Substitutions in a minibinder against an SGNH hydrolase-type esterase

The target was an SGNH hydrolase-type esterase domain-containing protein from Candidatus Colimorpha enterica, possibly a single domain of it: MAFINTVPSKDQLAPNLWVTFEMGDTDAKRILFVGNSITRHGAAPWIGWNNDWGMAASAKEKDYVHLTASALKKRWGACDFCITQAADWERNYTDPELLEKQFSAARDFCADVVVLRLGENVIRETFDYDAFVNAYCDMAHFFASKNGAQIVVTDLVWSHPDIDRAIREAAGRLGVGYIPFGDLGERDEMSAKGLFEHSGVAGHPGDRGMREISDRILGAIK

The starting design was a 92-residue minibinder: MEDNFTEEEKKEIKKIAKEVYEEDFKPLFSSDSLGEEEDLIDFVSKLVMKHLKNGMSVEKVVIKAFEYLAKKYQGVYDIDDEEVEKLFEDLD

This is the structural model for those sequences.
Amino acid sequence: MAFINTVPSKDQLAPNLWVTFEMGDTDAKRILFVGNSITRHGAAPWIGWNNDWGMAASAKEKDYVHLTASALKKRWGACDFCITQAADWERNYTDPELLEKQFSAARDFCADVVVLRLGENVIRETFDYDAFVNAYCDMAHFFASKNGAQIVVTDLVWSHPDIDRAIREAAGRLGVGYIPFGDLGERDEMSAKGLFEHSGVAGHPGDRGMREISDRILGAIK
Amino acid sequence: MEDNFTEEEKKEIKKIAKEVYEEDFKPLFSSDSLGEEEDLIDFVSKLVMKHLKNGMSVEKVVIKAFEYLAKKYQGVYDIDDEEVEKLFEDLD
């Protein structure tokens, strides 16, 4: 079922450094992707990444965001998407002003579905389990501003026992399940190894890994 | 790269690039688990060595390199500076 939007998409919300919109001319189901480099990474020639989509897919339409977007458009018709790069939150989750400062436009998007696929940039040396669980729940409530919004939670692509456990506890407090990724990030066949010289870029999900991420997320979206 | 710099000069350029980054540009390039900061500093250092000529201030060229990269690749720095764009027009 498609929603009719009588206000042009370009006039509804202003993008910024951390928030990008992909919207049509009609009001539609709204999906918010909250992520990090795997969700969206701008061009960075110093690491050999010259794209602006989910690192390290070979094409925009092959990253997990756009694979998911394409499938949801087939499922529901017209869909609007908001895509966030929240690595600053991952590093600074105890900063109470960060979400409003960087992501108020994403909150105001009033998404029907919020996909939380982040946590890999949490600084391990200063990780505070209880503070992170509380901050994750606050972040989820910030982004899921619409009553009845579905919250989809994943754990980490590159697993970390303590951070994964904190995300699972946060999901429990939110009253939602979570999507485990297991060892996805450690499997070379899921990575972009051999396609990029920079090892950090090459270690990111390649096209196979991106499809696996998307398939699991899609399986949870009602 | 044509490289007329001693190892001491290369270290000094990298030191200046790191200091300028930390003082003025870090928020414009913040980022990811990849450790990109060292790669960015190295990239800027190479740009400086490629574009630095006799009599030029290393610090000024470093600042201009970061301004150029922030404008071109981060979308954050909206400065219409034709001298900066001309200085780095051959940037890959």

The site consisted mostly of target loops. Binder residues F29, D39, L40, F43, L69 and Y73, from three helices, gathered around the target's W46, while the binder loop carrying D32, S33, L34 and E36 reached target residues including S37, H41, R91 and N121. Every structure and outcome here was computed, and none was confirmed by experiment.

1. Given D39S + K72V + Y73F, binding was expected to improve. On helix 2, S39 stayed against the target's W46 but gave up I47 and a hydrogen bond to H198. On helix 3, V72 met the target's A43, where lysine had made no steady contact, and F73 kept W46 while trading A43 and P45 for H41 and G42. The pose shifted, and binder S30 and S31 gained hydrogen bonds. A less polar helix face may have suited this loop, though the credit was shared. This became the current lead.

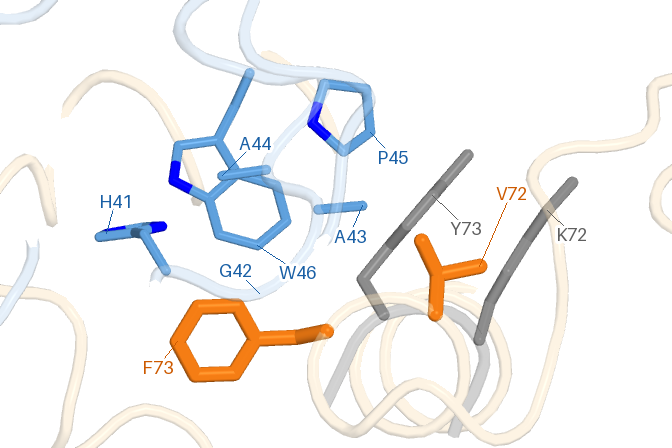
Y73F and K72V beside target residues H41 to W46, with old side chains gray, new ones orange and the target's residues blue. In every panel, a dashed line is a polar contact in that particular model; the description keeps to bonds found in a majority of the models.

2. Relative to the current lead, L28F + D32E + L40H + F43L was predicted to bind far worse. No reliable pose emerged. Binder L40 and F43 had both rested on the target's W46, so a more polar residue and a smaller one may have loosened that packing.

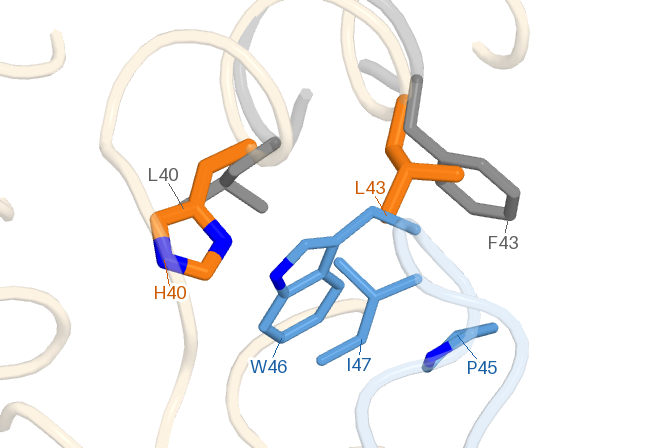
F43L and L40H, laid onto the earlier pose, near target P45, W46 and I47.

3. The predicted change in binding for L40F + L69A + Q74Y was a large decrease. The variant could not be placed with confidence. Both leucines had touched the target's W46, and Q74 had lain against its L17. Enlarging one leucine and truncating the other plausibly spoiled the fit around the tryptophan.

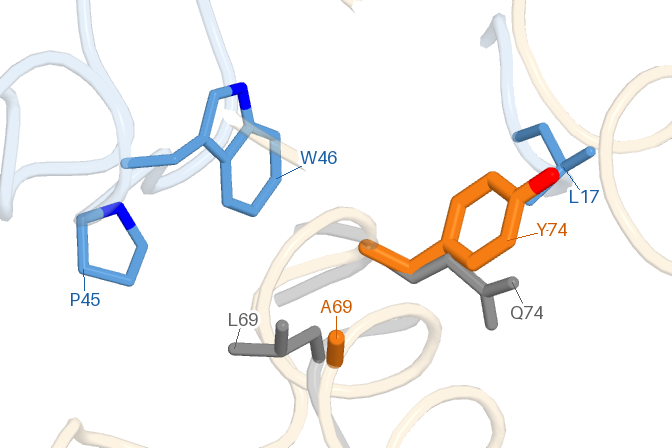
Q74Y and L69A, laid onto the earlier pose, near target L17, P45 and W46.

4. The F29Q + D32E + S33L + L69A variant's predicted affinity fell sharply, and its pose was uncertain. It gave up two hydrophobic partners of the target's W46, along with the serine that had hydrogen-bonded to target S37 and Q85. Either loss could have mattered.

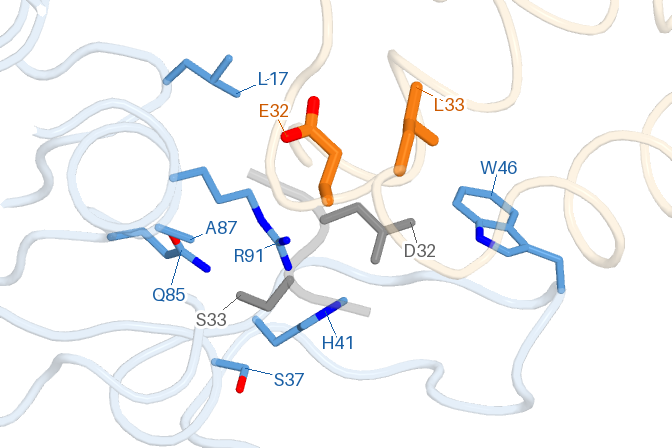
D32E and S33L with target residues including S37, H41 and Q85.

5. My read on S39Y + L40N + L69F was a large predicted loss in affinity. No dependable pose remained. All three positions had bordered the target's W46, and two added rings plus a polar amide may have fitted poorly there.

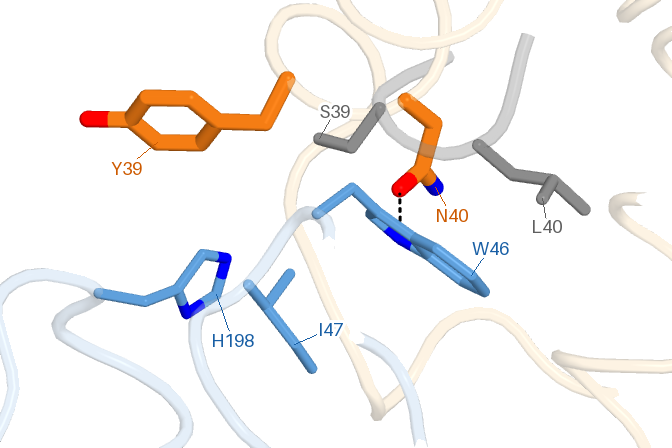
S39Y and L40N near target W46, I47 and H198.

6. With S30T + S31R + D32E, binding was expected to diminish. In the binder's loop, T30 kept a backbone hydrogen bond to the target's R91 but lost the bonds to W18 and D88. R31 only grazed target Q85 and R91, and E32 lost the bond to H41. Binder S33 also let go of target S37 and Q85, suggesting that the bulkier loop sat less snugly.

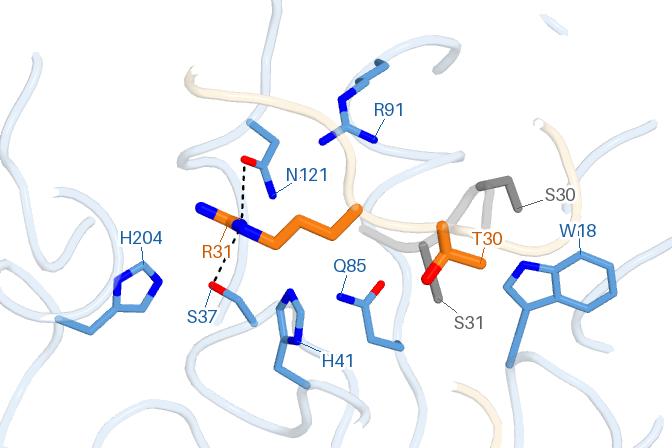
S31R and S30T with target residues including W18, Q85 and R91.

7. Against the current lead, L28M + S31F + L40F was modelled as binding much worse. M28 and F40 kept their predecessors' contacts, but F31 lay on the target's W46 instead of Q85. The loop rearranged, with binder S30 losing target W18 and R91 while gaining Q85. Extra aromatic contact with the tryptophan apparently did not make up for the disruption.

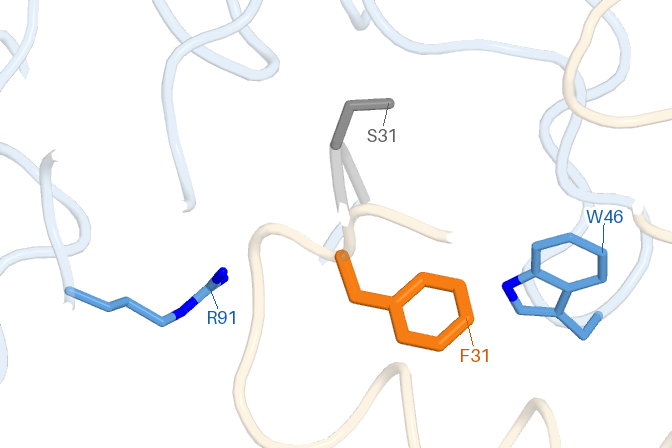
S31F near target W46 and R91, with the old binder laid onto the new pose.

8. For D32Y + F43Q + F73S, the computed change was a steep drop in binding, with no trustworthy pose. Two rings that had flanked the target's W46 became polar side chains, which probably left it poorly covered. The aspartate that had bonded to target H41 was gone too.

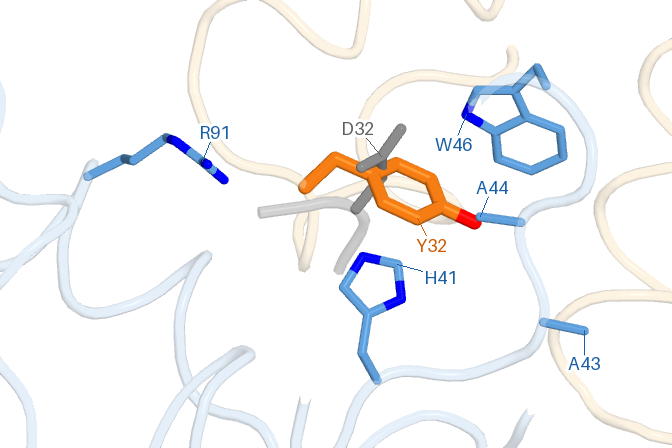
D32Y near target H41, A43, A44, W46 and R91.

9. The S30T + D32T + S33A + F43M variant's modelled affinity decreased greatly. Its placement was unresolved. Three hydrogen-bonding loop residues changed along with the ring beside target P45 and W46, so the causes could not be separated.

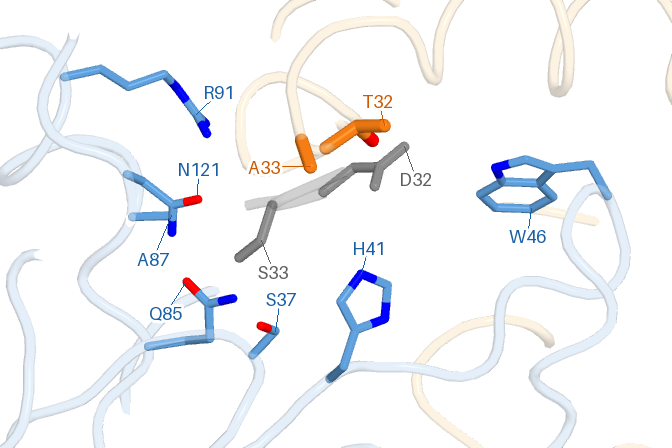
S33A and D32T, laid onto the earlier pose, with target residues including S37, H41 and Q85.

10. I read F29E + S30D + D32H + F73L as a major predicted loss in affinity. No convincing pose appeared. Judging from the lead, the substitutions put a negative charge beside the target's hydrophobic W46 and another near its acidic D88, both likely to be costly.

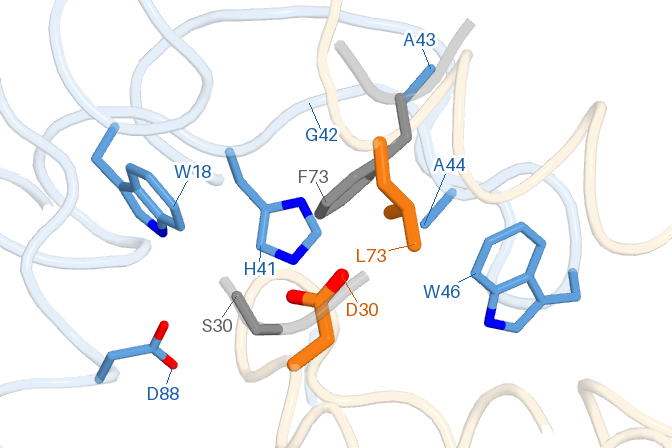
F73L and S30D with target residues including W18, H41, W46 and D88.

11. Given K18R + S31L + F43Y + Y77I, binding was expected to improve. Serine 31 had touched only the target's Q85, whereas leucine nestled among L17, W18, Q85, A87 and D88. Binder Y43 kept target P45 and W46, and binder R18 and I77 made no steady contact. As the pose shifted, binder L28 reached target L13, L34 reached V201, and Q74 bonded to the backbone of A14, although several loop hydrogen bonds disappeared. Filling a partly hydrophobic patch with leucine was the likeliest explanation, though it was not tested alone. All four substitutions were carried into the current lead.

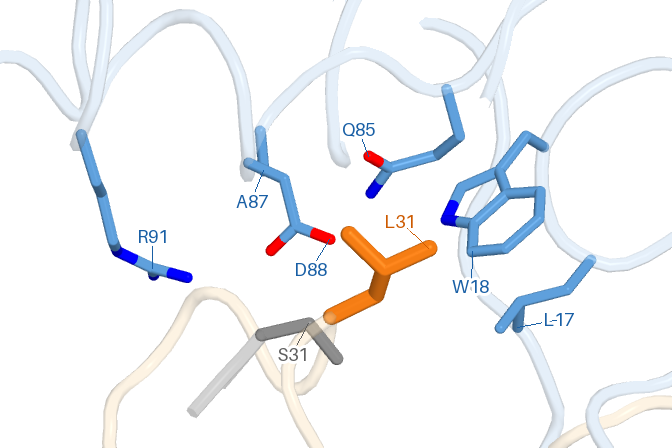
S31L among target L17, W18, Q85, A87, D88 and R91.

12. Relative to that lead, F25Y + E36D + L40Q + V76K was predicted to bind worse. D36 kept its hydrogen bond to the target's H198 but no longer packed against it, and Q40 put a polar group beside W46. Positions 25 and 76 lost faint contacts. The pose shifted, taking binder L28 off target L13 and binder L31 off Q85 and D88, which may explain the decline.

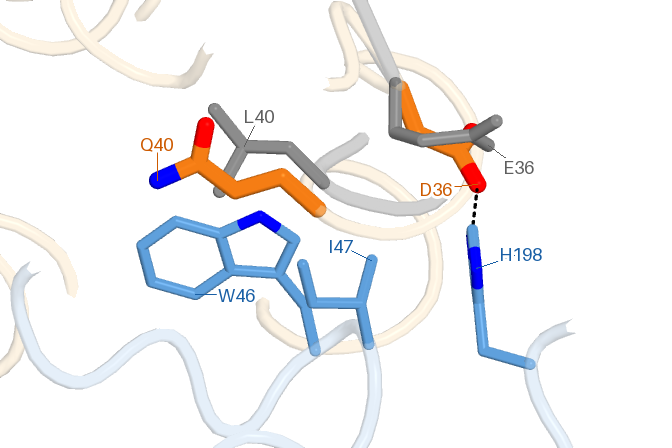
E36D and L40Q near target W46, I47 and H198.

13. The predicted change for P27K + M56L + I79V was a decrease in binding. The shorter V79 kept the target's P45 but lost N50, and neither K27 nor L56 made steady contact. Binder L28 and L31 shed the same contacts as in round 12, suggesting that peripheral substitutions could unsettle the loop.

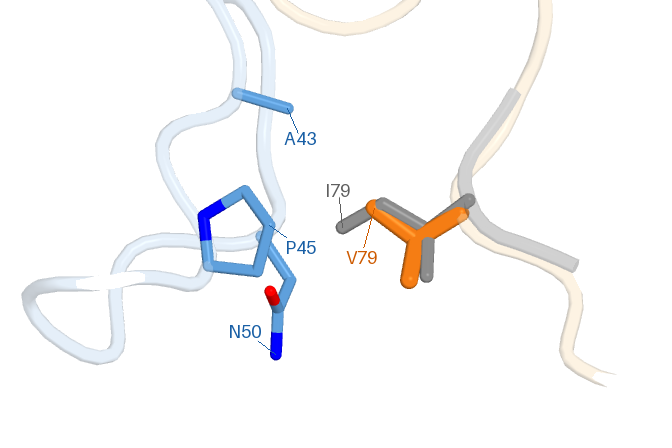
I79V near target A43, P45 and N50.

14. The F25M + L31T + Y43L + V72M variant's predicted affinity dropped heavily. It adopted a different pose, in which T31 had left the target's L17 and W18 patch for W46. Binder L43 scarcely reached W46, and M72 lost target A43. Threonine was perhaps too small and polar to hold the leucine's place.

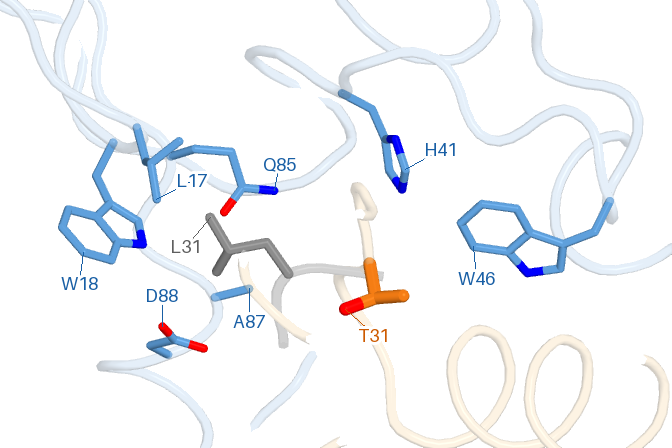
L31T with target residues including L17, W18, W46 and Q85.

15. My read on L31D + S39I + Y43W + K86R was a large expected loss in affinity. Binder I39 and W43 still lay against the target's W46, and R86 made no steady contact. D31, however, lost all the leucine's packing and made only a backbone bond to target R91. A carboxylate probably suited neither the hydrophobic patch nor the target's nearby D88.

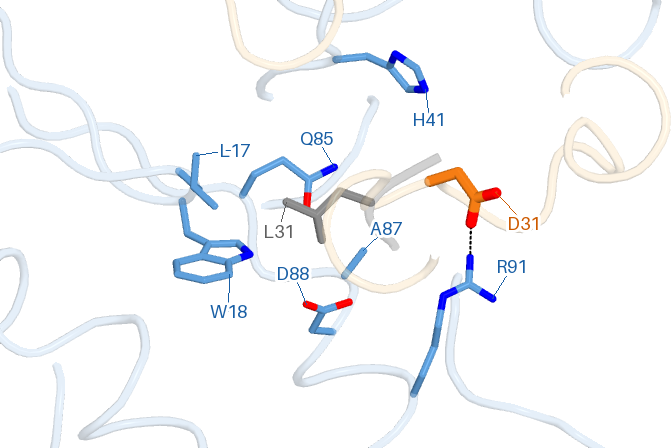
L31D with target residues including L17, W18, D88 and R91.

16. With S30W + L40F + K71F + V72W, binding was expected to be much diminished. The pose became unreliable. Four aromatic residues had arrived together, and crowding seemed plausible where the small S30 had bonded to target D88 and V72 had met target A43.

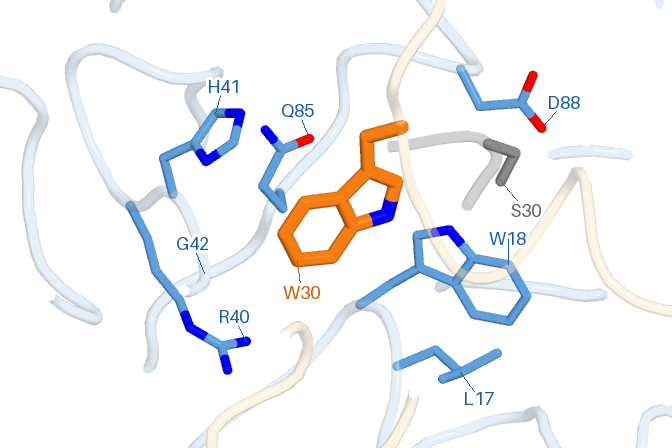
S30W with target residues including W18, Q85 and D88.

17. Compared with the current lead, L28M + S39T + D90M was expected to bind worse. Leucine 28 had rested on the target's P8 and L13, while methionine only brushed L17. T39 stayed on target W46, and M90 made no steady contact. Binder L31 lost some packing and Q74 lost its bond to target A14, so the shifted pose may have spread the cost.

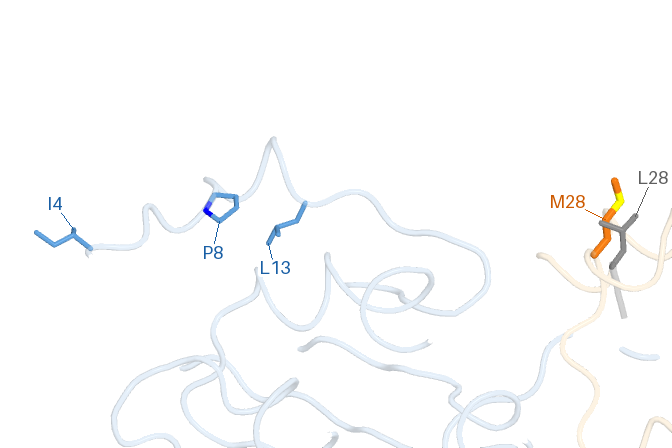
L28M near target I4, P8 and L13.

18. The computed change for Y43I + F73A + L87V + D90E was a large decrease in binding, without a credible pose. Binder positions 87 and 90 had made no steady contact, so removing the two rings beside the target's W46 was the more likely cause, much as in round 8.

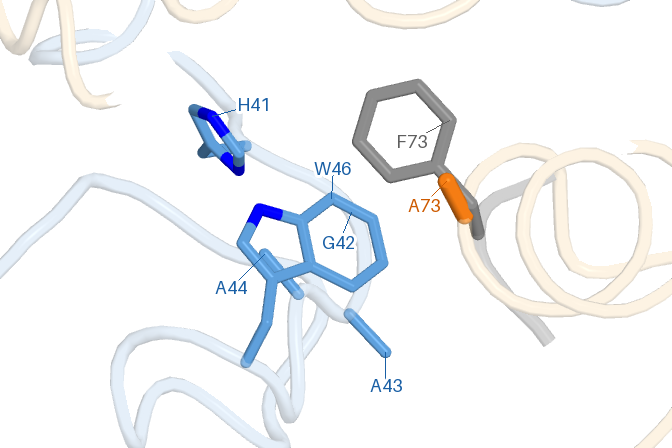
F73A near target H41, G42, A43, A44 and W46.

The best design came from round 11 and carried K18R + S31L + D39S + F43Y + K72V + Y73F + Y77I. It had a confidently modelled interface and was predicted to bind far better than the start: MEDNFTEEEKKEIKKIAREVYEEDFKPLFSLDSLGEEESLIDYVSKLVMKHLKNGMSVEKVVIKAFEYLAKVFQGVIDIDDEEVEKLFEDLD

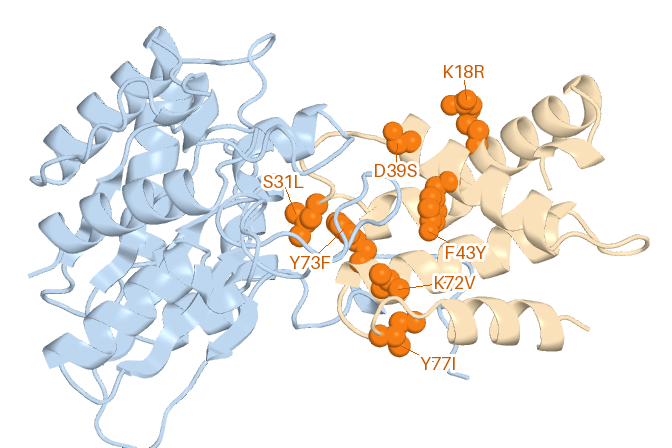
The final complex, with the target pale blue, the binder pale orange and side chains that differ from the start as orange spheres.

Because substitutions always came in groups, the preferences at single positions remain inferences. The predictions favored a mostly hydrophobic collar around the target's W46, with phenylalanine at binder positions 29 and 73, tyrosine or phenylalanine at 43, leucine at 40 and 69, and a small serine at 39. Binder V72 and I79 extended that cover to target A43, P45 and N50.

They also favored leucine at binder position 31 against target L17 and W18, with binder L28 on target P8 and L13, and binder L34 near target V201. Polar support came from binder S30, E36 and Q74, which bonded to target D88, H198 and A14, respectively, and from binder D32 bonding to W46. What to avoid, by these predictions, was stripping rings from the collar, putting polar groups in place of its hydrophobic residues, crowding it with more aromatics, or placing a polar, charged or aromatic side chain at position 31.